The starting design is a 79-residue minibinder with three helices. Its target is a Tim44-like domain-containing protein from Peronosporaceae, possibly just one domain of it.

Target sequence: MARYVDHSVFPPSNWMLQNYLLFTKLQLPTNTEIDAVDFLNGARFACDLAVNTMYSREFVDFATGTISVSPAAEKMKSGLSVACYEAFLFAMKETSKTGNRFALKHLDINGVHLYDVNWDRMSVATMKQEEALEVYNRAQVAELEQQQEEREVEEGKANAVNGKKTMVESLTADITPEDHATMVERLRLDVLLDTVEHLEVVTAESADQTLEKKSSVIWRFESLVTQPDDVDWRIVTVF

Starting design: MDVDVLLAVLFIYFQIFVRLAARRFRREFSERGQNLTREDFLRYANRYFERWIRFNGDDVEITGALRRHADRFFDRFIS

Modelled complex:
Amino acid sequence: MARYVDHSVFPPSNWMLQNYLLFTKLQLPTNTEIDAVDFLNGARFACDLAVNTMYSREFVDFATGTISVSPAAEKMKSGLSVACYEAFLFAMKETSKTGNRFALKHLDINGVHLYDVNWDRMSVATMKQEEALEVYNRAQVAELEQQQEEREVEEGKANAVNGKKTMVESLTADITPEDHATMVERLRLDVLLDTVEHLEVVTAESADQTLEKKSSVIWRFESLVTQPDDVDWRIVTVF
Amino acid sequence: MDVDVLLAVLFIYFQIFVRLAARRFRREFSERGQNLTREDFLRYANRYFERWIRFNGDDVEITGALRRHADRFFDRFIS
């Protein structure tokens, strides 16, 4: 615990009891040791990459459909959950509709802290059910977004309820009896990232304006931690 | 700085959050057999921005714009 204090792992505003609780939660995985200093160094790198990619011209052009292939988007995708990646694409597509585009000149990362720890133990069957529901929910959001676009141009039509049931049933068909008995452990680590984004506004009306945007965003990382080799951190949401 | 430009920058992370949160809202209301309320959605949105507002200052116009953006996103999600 002294090493974590020395490396500023915990938010400066935390009480000592909060820091102790976070430290003990990191010890919950049965077979995997998590070093918060090493984790936060990796998280800093991942968030830095995500922010730089998000503001890049290539990523925005990919999000709007101006280009159909983006190596930068693929690199970013590898560090995010599917839903989170799609949310970043959505946000940049929506931002481009306002006529505003921002170029990130420089990102200052002034604080990287472990904000929260959540540990779960569940069966493989439960995990597969969660994944199936996630795929279903992503399809629902995509359908609603398509209906919204059609409503702005023409009236939309509702999709059949049977399609929803069939999708969930198909996605859970692979659950085996062994999946109910096999247990996995999952860890979610919330990282508080304090930044200053040095942006240039790149629009016809506001060309050459600069902006320093101070941001305090929580980035949730998630991984299975049942065994050390299972560790594969992905950004799954921002708060 | 132009207020509209400032607001566009502030909304980027909010739009990511709201897009991700929309699935949770639909799941929760489906399980409870209840309609999604604007007040529940705004409560989530306000929690998201509370840290940001404290860190960047509590500008009433910016806070109001963030709330109005959350309202518009709710209308796109529900109506």

The binder's first helix makes most of the contacts, laying I12, I16 and L20 along a largely nonpolar target surface that includes M54, A87 and F88. Its second helix meets the target's strands, and its third reaches target F90 and E94. Every structure here, like every gain, loss or tie, is a computational estimate rather than a measurement. Each candidate changes the incumbent, the best design so far, and is compared with it.

## Tryptophan at 16

What does I16W do? It gives a poorer predicted binder, with no reliable placement on the target. I16 nestles among target A87, F88, A91 and V238, where a tryptophan ring is probably too bulky.

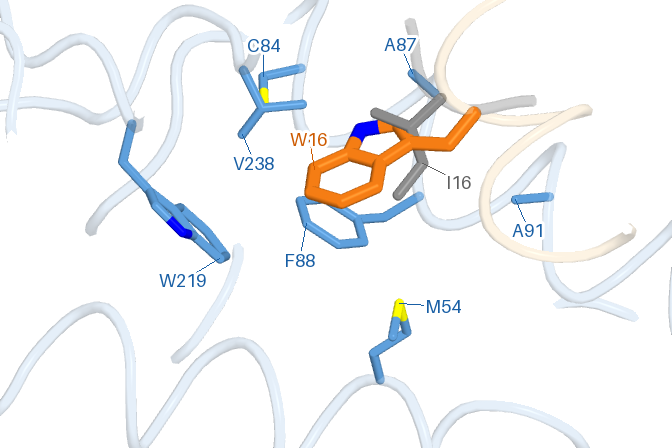
I16W near target A87, F88 and V238, with the old side chain gray, the new one orange and target residues blue. These views use one predicted model apiece and draw its polar contacts as dashes; only those that persist from model to model count as bonds in the text.

## Tyrosine at 19

How does R19Y fare? The modelled interface improves, and this candidate becomes the incumbent. Tyrosine gives up arginine's salt bridge to target E145, keeps target A87 and F90, and adds E86, with which binder R23 now forms a salt bridge. A flat ring may suit this partly nonpolar patch better than a flexible, charged chain.

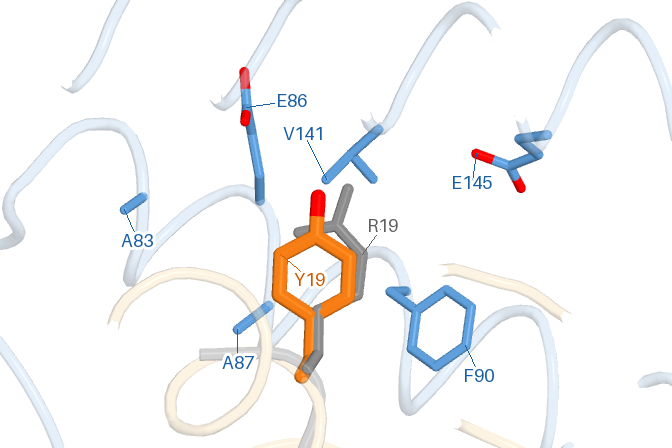
R19Y beside target E86, A87, F90 and E145.

## Positions 13, 20, 26 and 79

What follows from Y13F, L20R, R26L and S79Q together? The candidate is predicted to bind far more weakly, and no trustworthy pose emerges. Phenylalanine lacks the hydroxyl with which Y13 hydrogen-bonds to target E197, while arginine brings charge to L20's place beside target A83, C84 and A87. Either could hurt. R26 and S79 had little contact to lose.

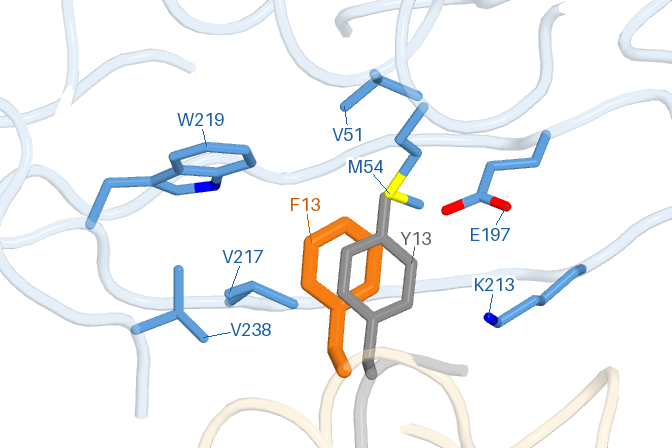
Y13F near target M54, E197 and K213.

## Proline and two tryptophans

And Y13P with R54W and F55W? The modelled interface deteriorates sharply, leaving the binder's placement uncertain. Proline cannot hydrogen-bond to target E197 and may distort the first helix. The tryptophans replace R54, which hydrogen-bonds to target Y115, and F55, which rests against target L192 and I218. Blame cannot be assigned among them.

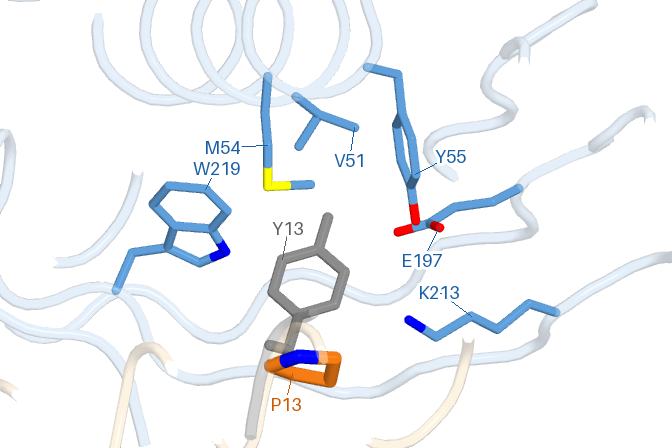
Y13P near target M54, Y55 and E197.

## Positions 2, 12 and 26

Where do D2R, I12P and R26K lead? They yield a better predicted binder, and all are carried forward. P12 keeps isoleucine's contacts with target M54 and Y55, exchanging T95 and F102 for M92, while binder L7, L10 and F11 gain contacts. Proline may reshape the start of the helix, but its effect is not isolated. R2 makes no lasting contact, and K26 only grazes target N137.

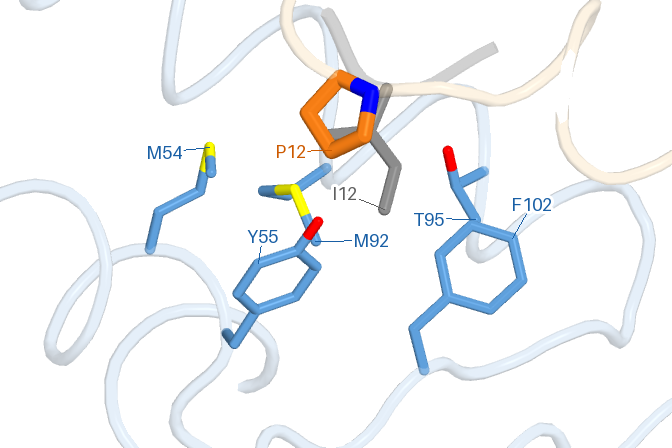
I12P among target M54, Y55, M92, T95 and F102.

## Phenylalanine at 15

Does Q15F help? No, the candidate is predicted to bind more weakly. Glutamine touches target A91, and the ring adds F90 and E94, but the pose shifts and binder L7, L10 and F11 lose contacts. The local gain may come at the expense of how the whole helix sits.

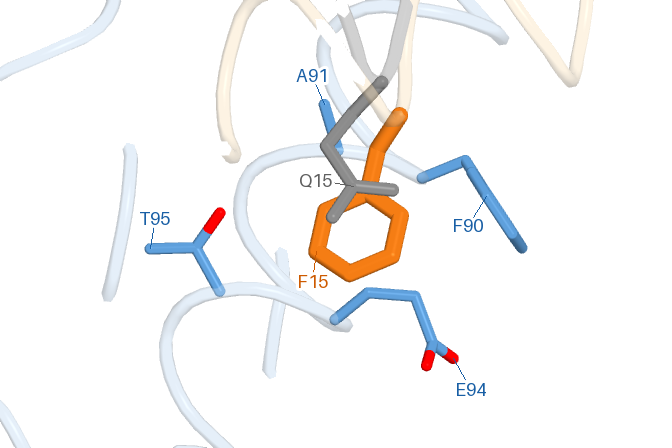
Q15F beside target F90, A91 and E94.

## Positions 19, 20, 76 and 79

What comes of Y19V, L20F, R76H and S79L? A much poorer predicted binder results, without a dependable pose. Valine removes the ring lying against target F90, phenylalanine may crowd L20's site by target C84 and A87, and histidine is unlikely to sustain R76's salt bridge to target E94. S79 had a backbone hydrogen bond to target K157. The losses could have several sources.

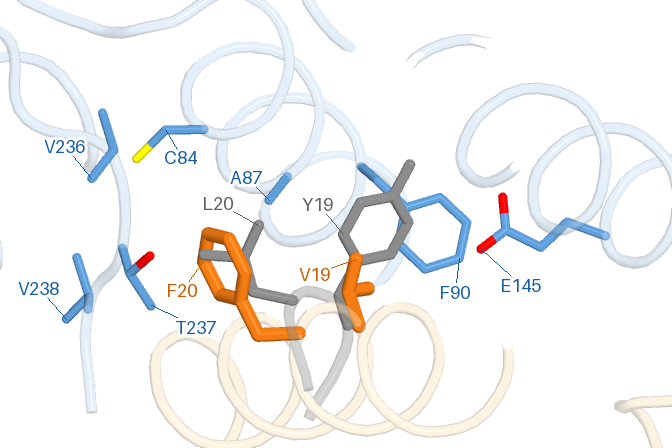
L20F and Y19V near target C84, A87, F90 and T237.

## Three smaller side chains

How do L10V, Y13L and I16V compare with the incumbent? The modelled interface deteriorates. V10 only brushes target F102, which leucine contacted, L13 loses the hydrogen bond to target E197, and V16 no longer reaches target V238. Together they plausibly leave the first helix less snugly seated.

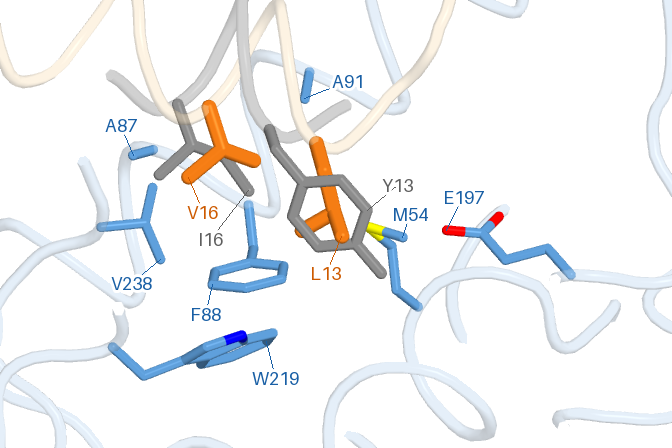
Y13L and I16V near target M54, F88, E197 and V238.

## Leucine at 5

What about V5L alone? Predicted binding is essentially unchanged, so the incumbent stays. Leucine reaches target V201 where valine had no steady partner, and binder V9 gains contacts, but L7, L10 and F11 lose some. The exchange seems to balance out.

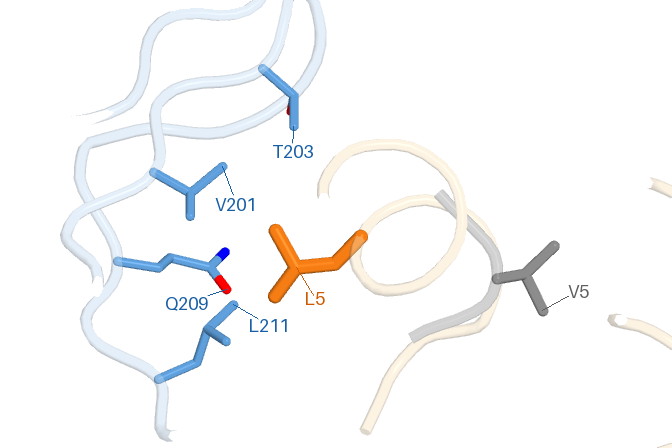
V5L near target V201 and L211, with the old binder laid onto the new pose.

## Isoleucine at 20

Does swapping isomers with L20I matter? It does, making a poorer predicted binder. Isoleucine retains target C84, A87 and T237 but loses A83. Branching next to the backbone may fit this site less well and is also less favorable in a helix.

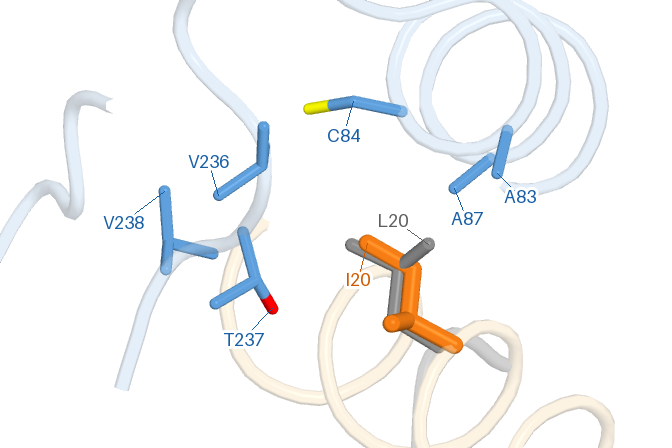
L20I among target A83, C84, A87 and T237.

## Positions 5, 13, 30 and 51

What happens when V5L joins Y13K, S30L and R51I? This candidate is predicted to bind more tightly and takes over as incumbent, in a shifted pose. K13 trades tyrosine's hydrogen bond and nonpolar contacts for a salt bridge with target E197. L5 meets target V201 and L211, position 30 moves from target K164 to Y136, and I51 keeps target F239 while losing arginine's hydrogen bonds to the target backbone. The charge pair is a plausible contributor, though the gain belongs to the set.

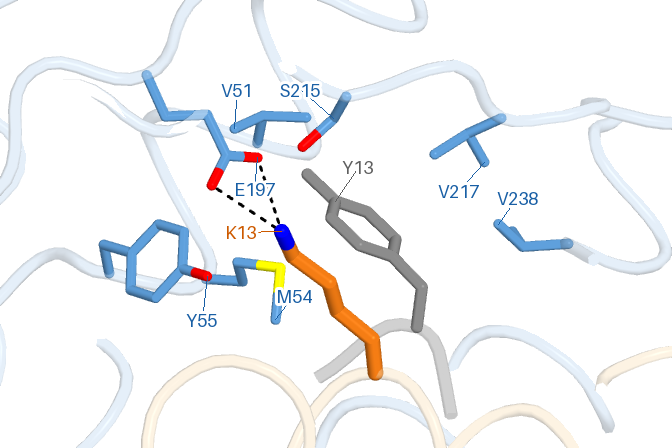
Y13K near target M54, Y55 and E197.

## Positions 20, 26 and 76

How does the design respond to L20A, K26Q and R76G? It becomes a far poorer predicted binder. Alanine loses leucine's contacts with target A83, C84 and A87, and glycine loses the salt bridge to target E94. Q26 does touch target N137, but that apparently cannot offset the shortening of two interface side chains.

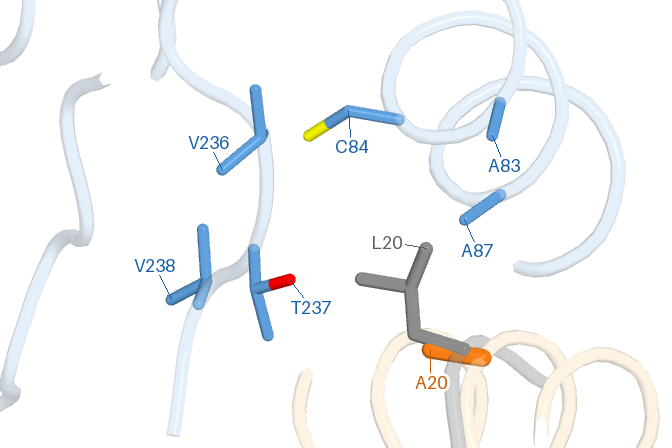
L20A near target A83, C84 and A87.

## Positions 4, 19 and 47

And D4E, Y19T and R47K? Together they are predicted to bind more weakly. Of tyrosine's target partners E86, A87, F90 and V141, threonine keeps only A87. Neither E4 nor K47 holds a steady contact, so losing the ring is the likeliest explanation.

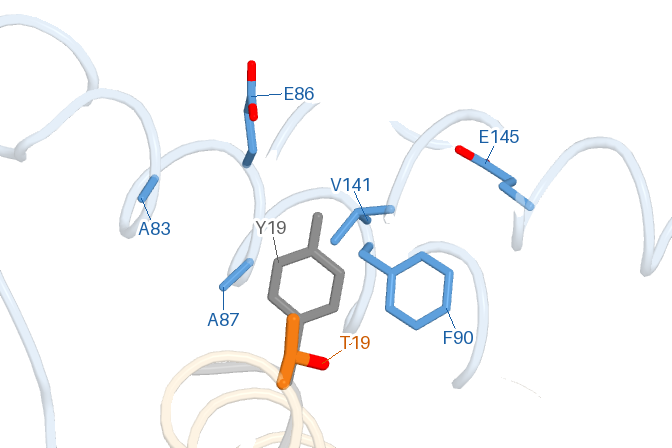
Y19T near target E86, A87, F90 and V141.

## Positions 19, 30 and 54

What do Y19I, L30V and R54V bring? The modelled interface deteriorates severely, and the binder cannot be placed with confidence. The ring beside target F90 goes again, as do the leucine against target Y136 and the arginine bonded to target Y115. All the replacements branch next to the backbone, which may also weaken the helices.

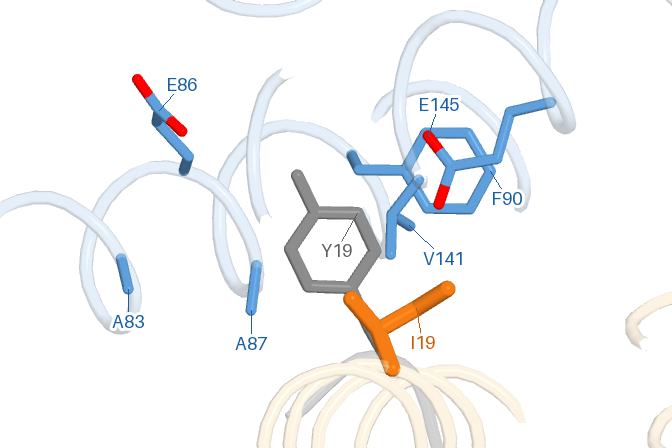
Y19I near target E86, A87, F90 and V141.

## Positions 6, 15 and 17

What is the effect of L6F, Q15L and F17L? The candidate is predicted to bind much more weakly. Yet F6 still touches target K213, L15 adds target F90 to A91 and E94, and L17 adds target V238 to F239. Binder F11 and L20 lose some contact, but the contacts do not explain so large a fall.

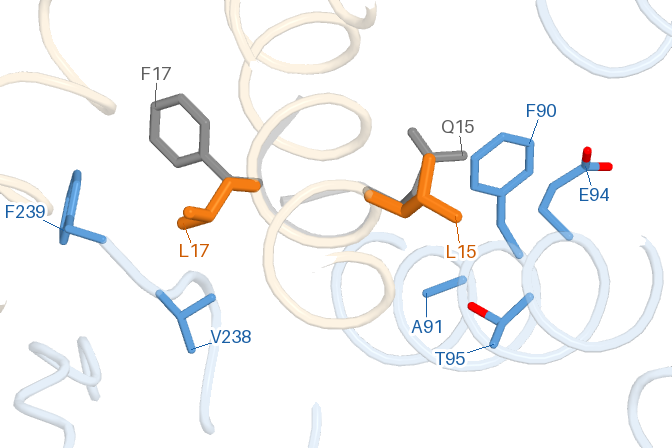
Q15L and F17L near target F90, E94, V238 and F239.

## Positions 4, 8 and 16

How do D4R, A8V and I16R turn out? They make a far poorer predicted binder with no credible pose. Arginine at 4 could relieve D4's repulsion with target E205, and A8 was only skimming the target. I16R is the main suspect, since it introduces charge where isoleucine sat among nonpolar target M54, A87, F88 and A91.

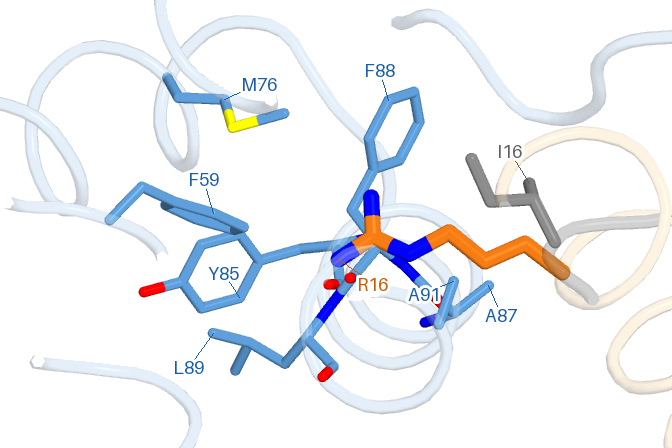
I16R near target A87, F88 and A91, with the variant laid onto the earlier design's pose.

## Arginine at 26

What does reversing an earlier change with K26R do? The modelled interface improves, giving a new incumbent. Lysine only grazed target N137 and L144, whereas arginine hydrogen-bonds to N137 and Q140, probably helped by its reach and extra donors. R26 made only glancing contact in an earlier design, so its value appears to depend on context.

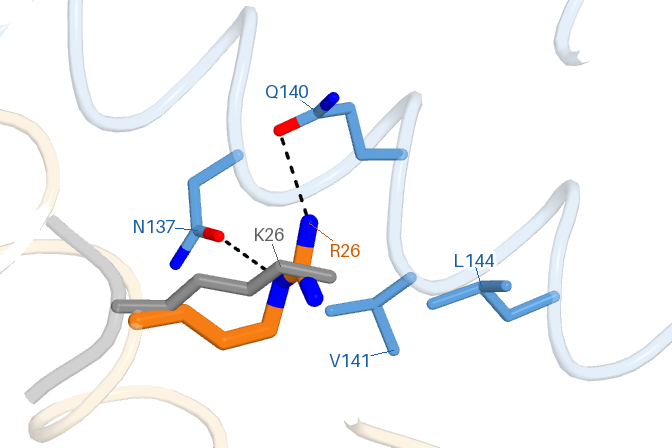
K26R beside target N137, Q140 and L144.

## Positions 5, 54 and 55

Where do L5F, R54Y and F55L leave the design? It is predicted to bind more tightly, and these changes are kept. F5 spreads across the target's strands, adding T203 and Q209 to V201 and L211. L55 keeps target L192 and S216 and exchanges Y115 for I218, while Y54 loses arginine's hydrogen bond to target Y115. Better nonpolar fit may outweigh that loss, though no change is tested alone.

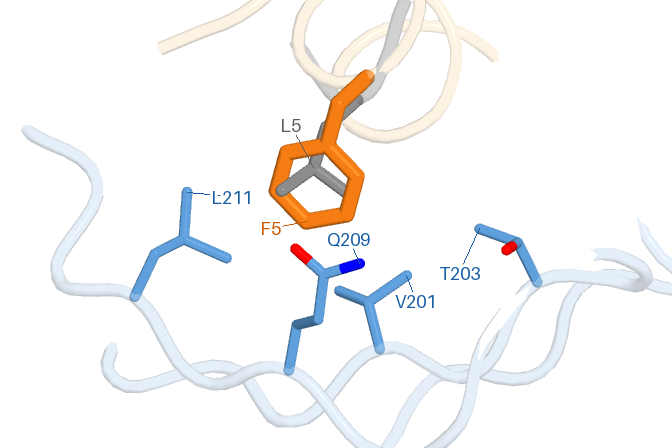
L5F against target V201, T203, Q209 and L211.

## What this target wants

That last candidate is the best overall, a far better predicted binder than the start, with a confidently modelled interface.

Final design: MRVDFLLAVLFPKFQIFVYLAARRFRREFLERGQNLTREDFLRYANRYFEIWIYLNGDDVEITGALRRHADRFFDRFIS

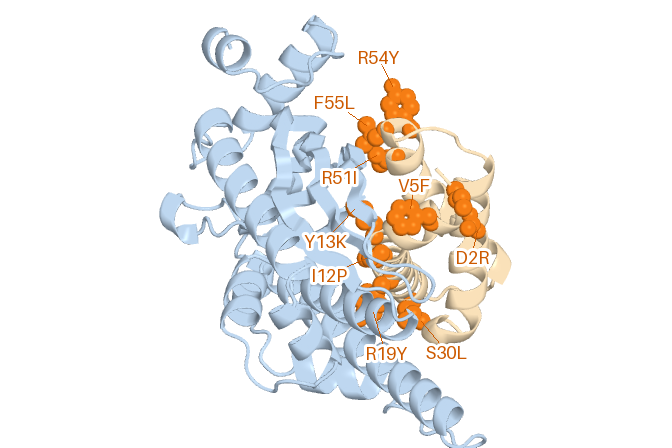
The final complex, with the target pale blue, the binder pale orange and side chains that differ from the start as orange spheres.

The predictions favor a first helix with medium-sized nonpolar side chains at its center: isoleucine at 16 against target A87 and F88, and leucine at 20 by target A87 and T237. They favor tyrosine at 19 against target F90, glutamine over phenylalanine at 15, and arginine over lysine at 26 for target N137 and Q140.

Support from combined changes is less direct. It points to a side chain at 13 that can bond with target E197, a large nonpolar one at 5, proline at 12, leucine at 55 against the target's strands, and arginine at 76 facing target E94.

The predictions disfavor tryptophan at 16 and isoleucine at 20 and, less certainly, charge or shorter side chains at either position, or small branched residues at 19. Extra contacts at one position are no guarantee of tighter predicted binding.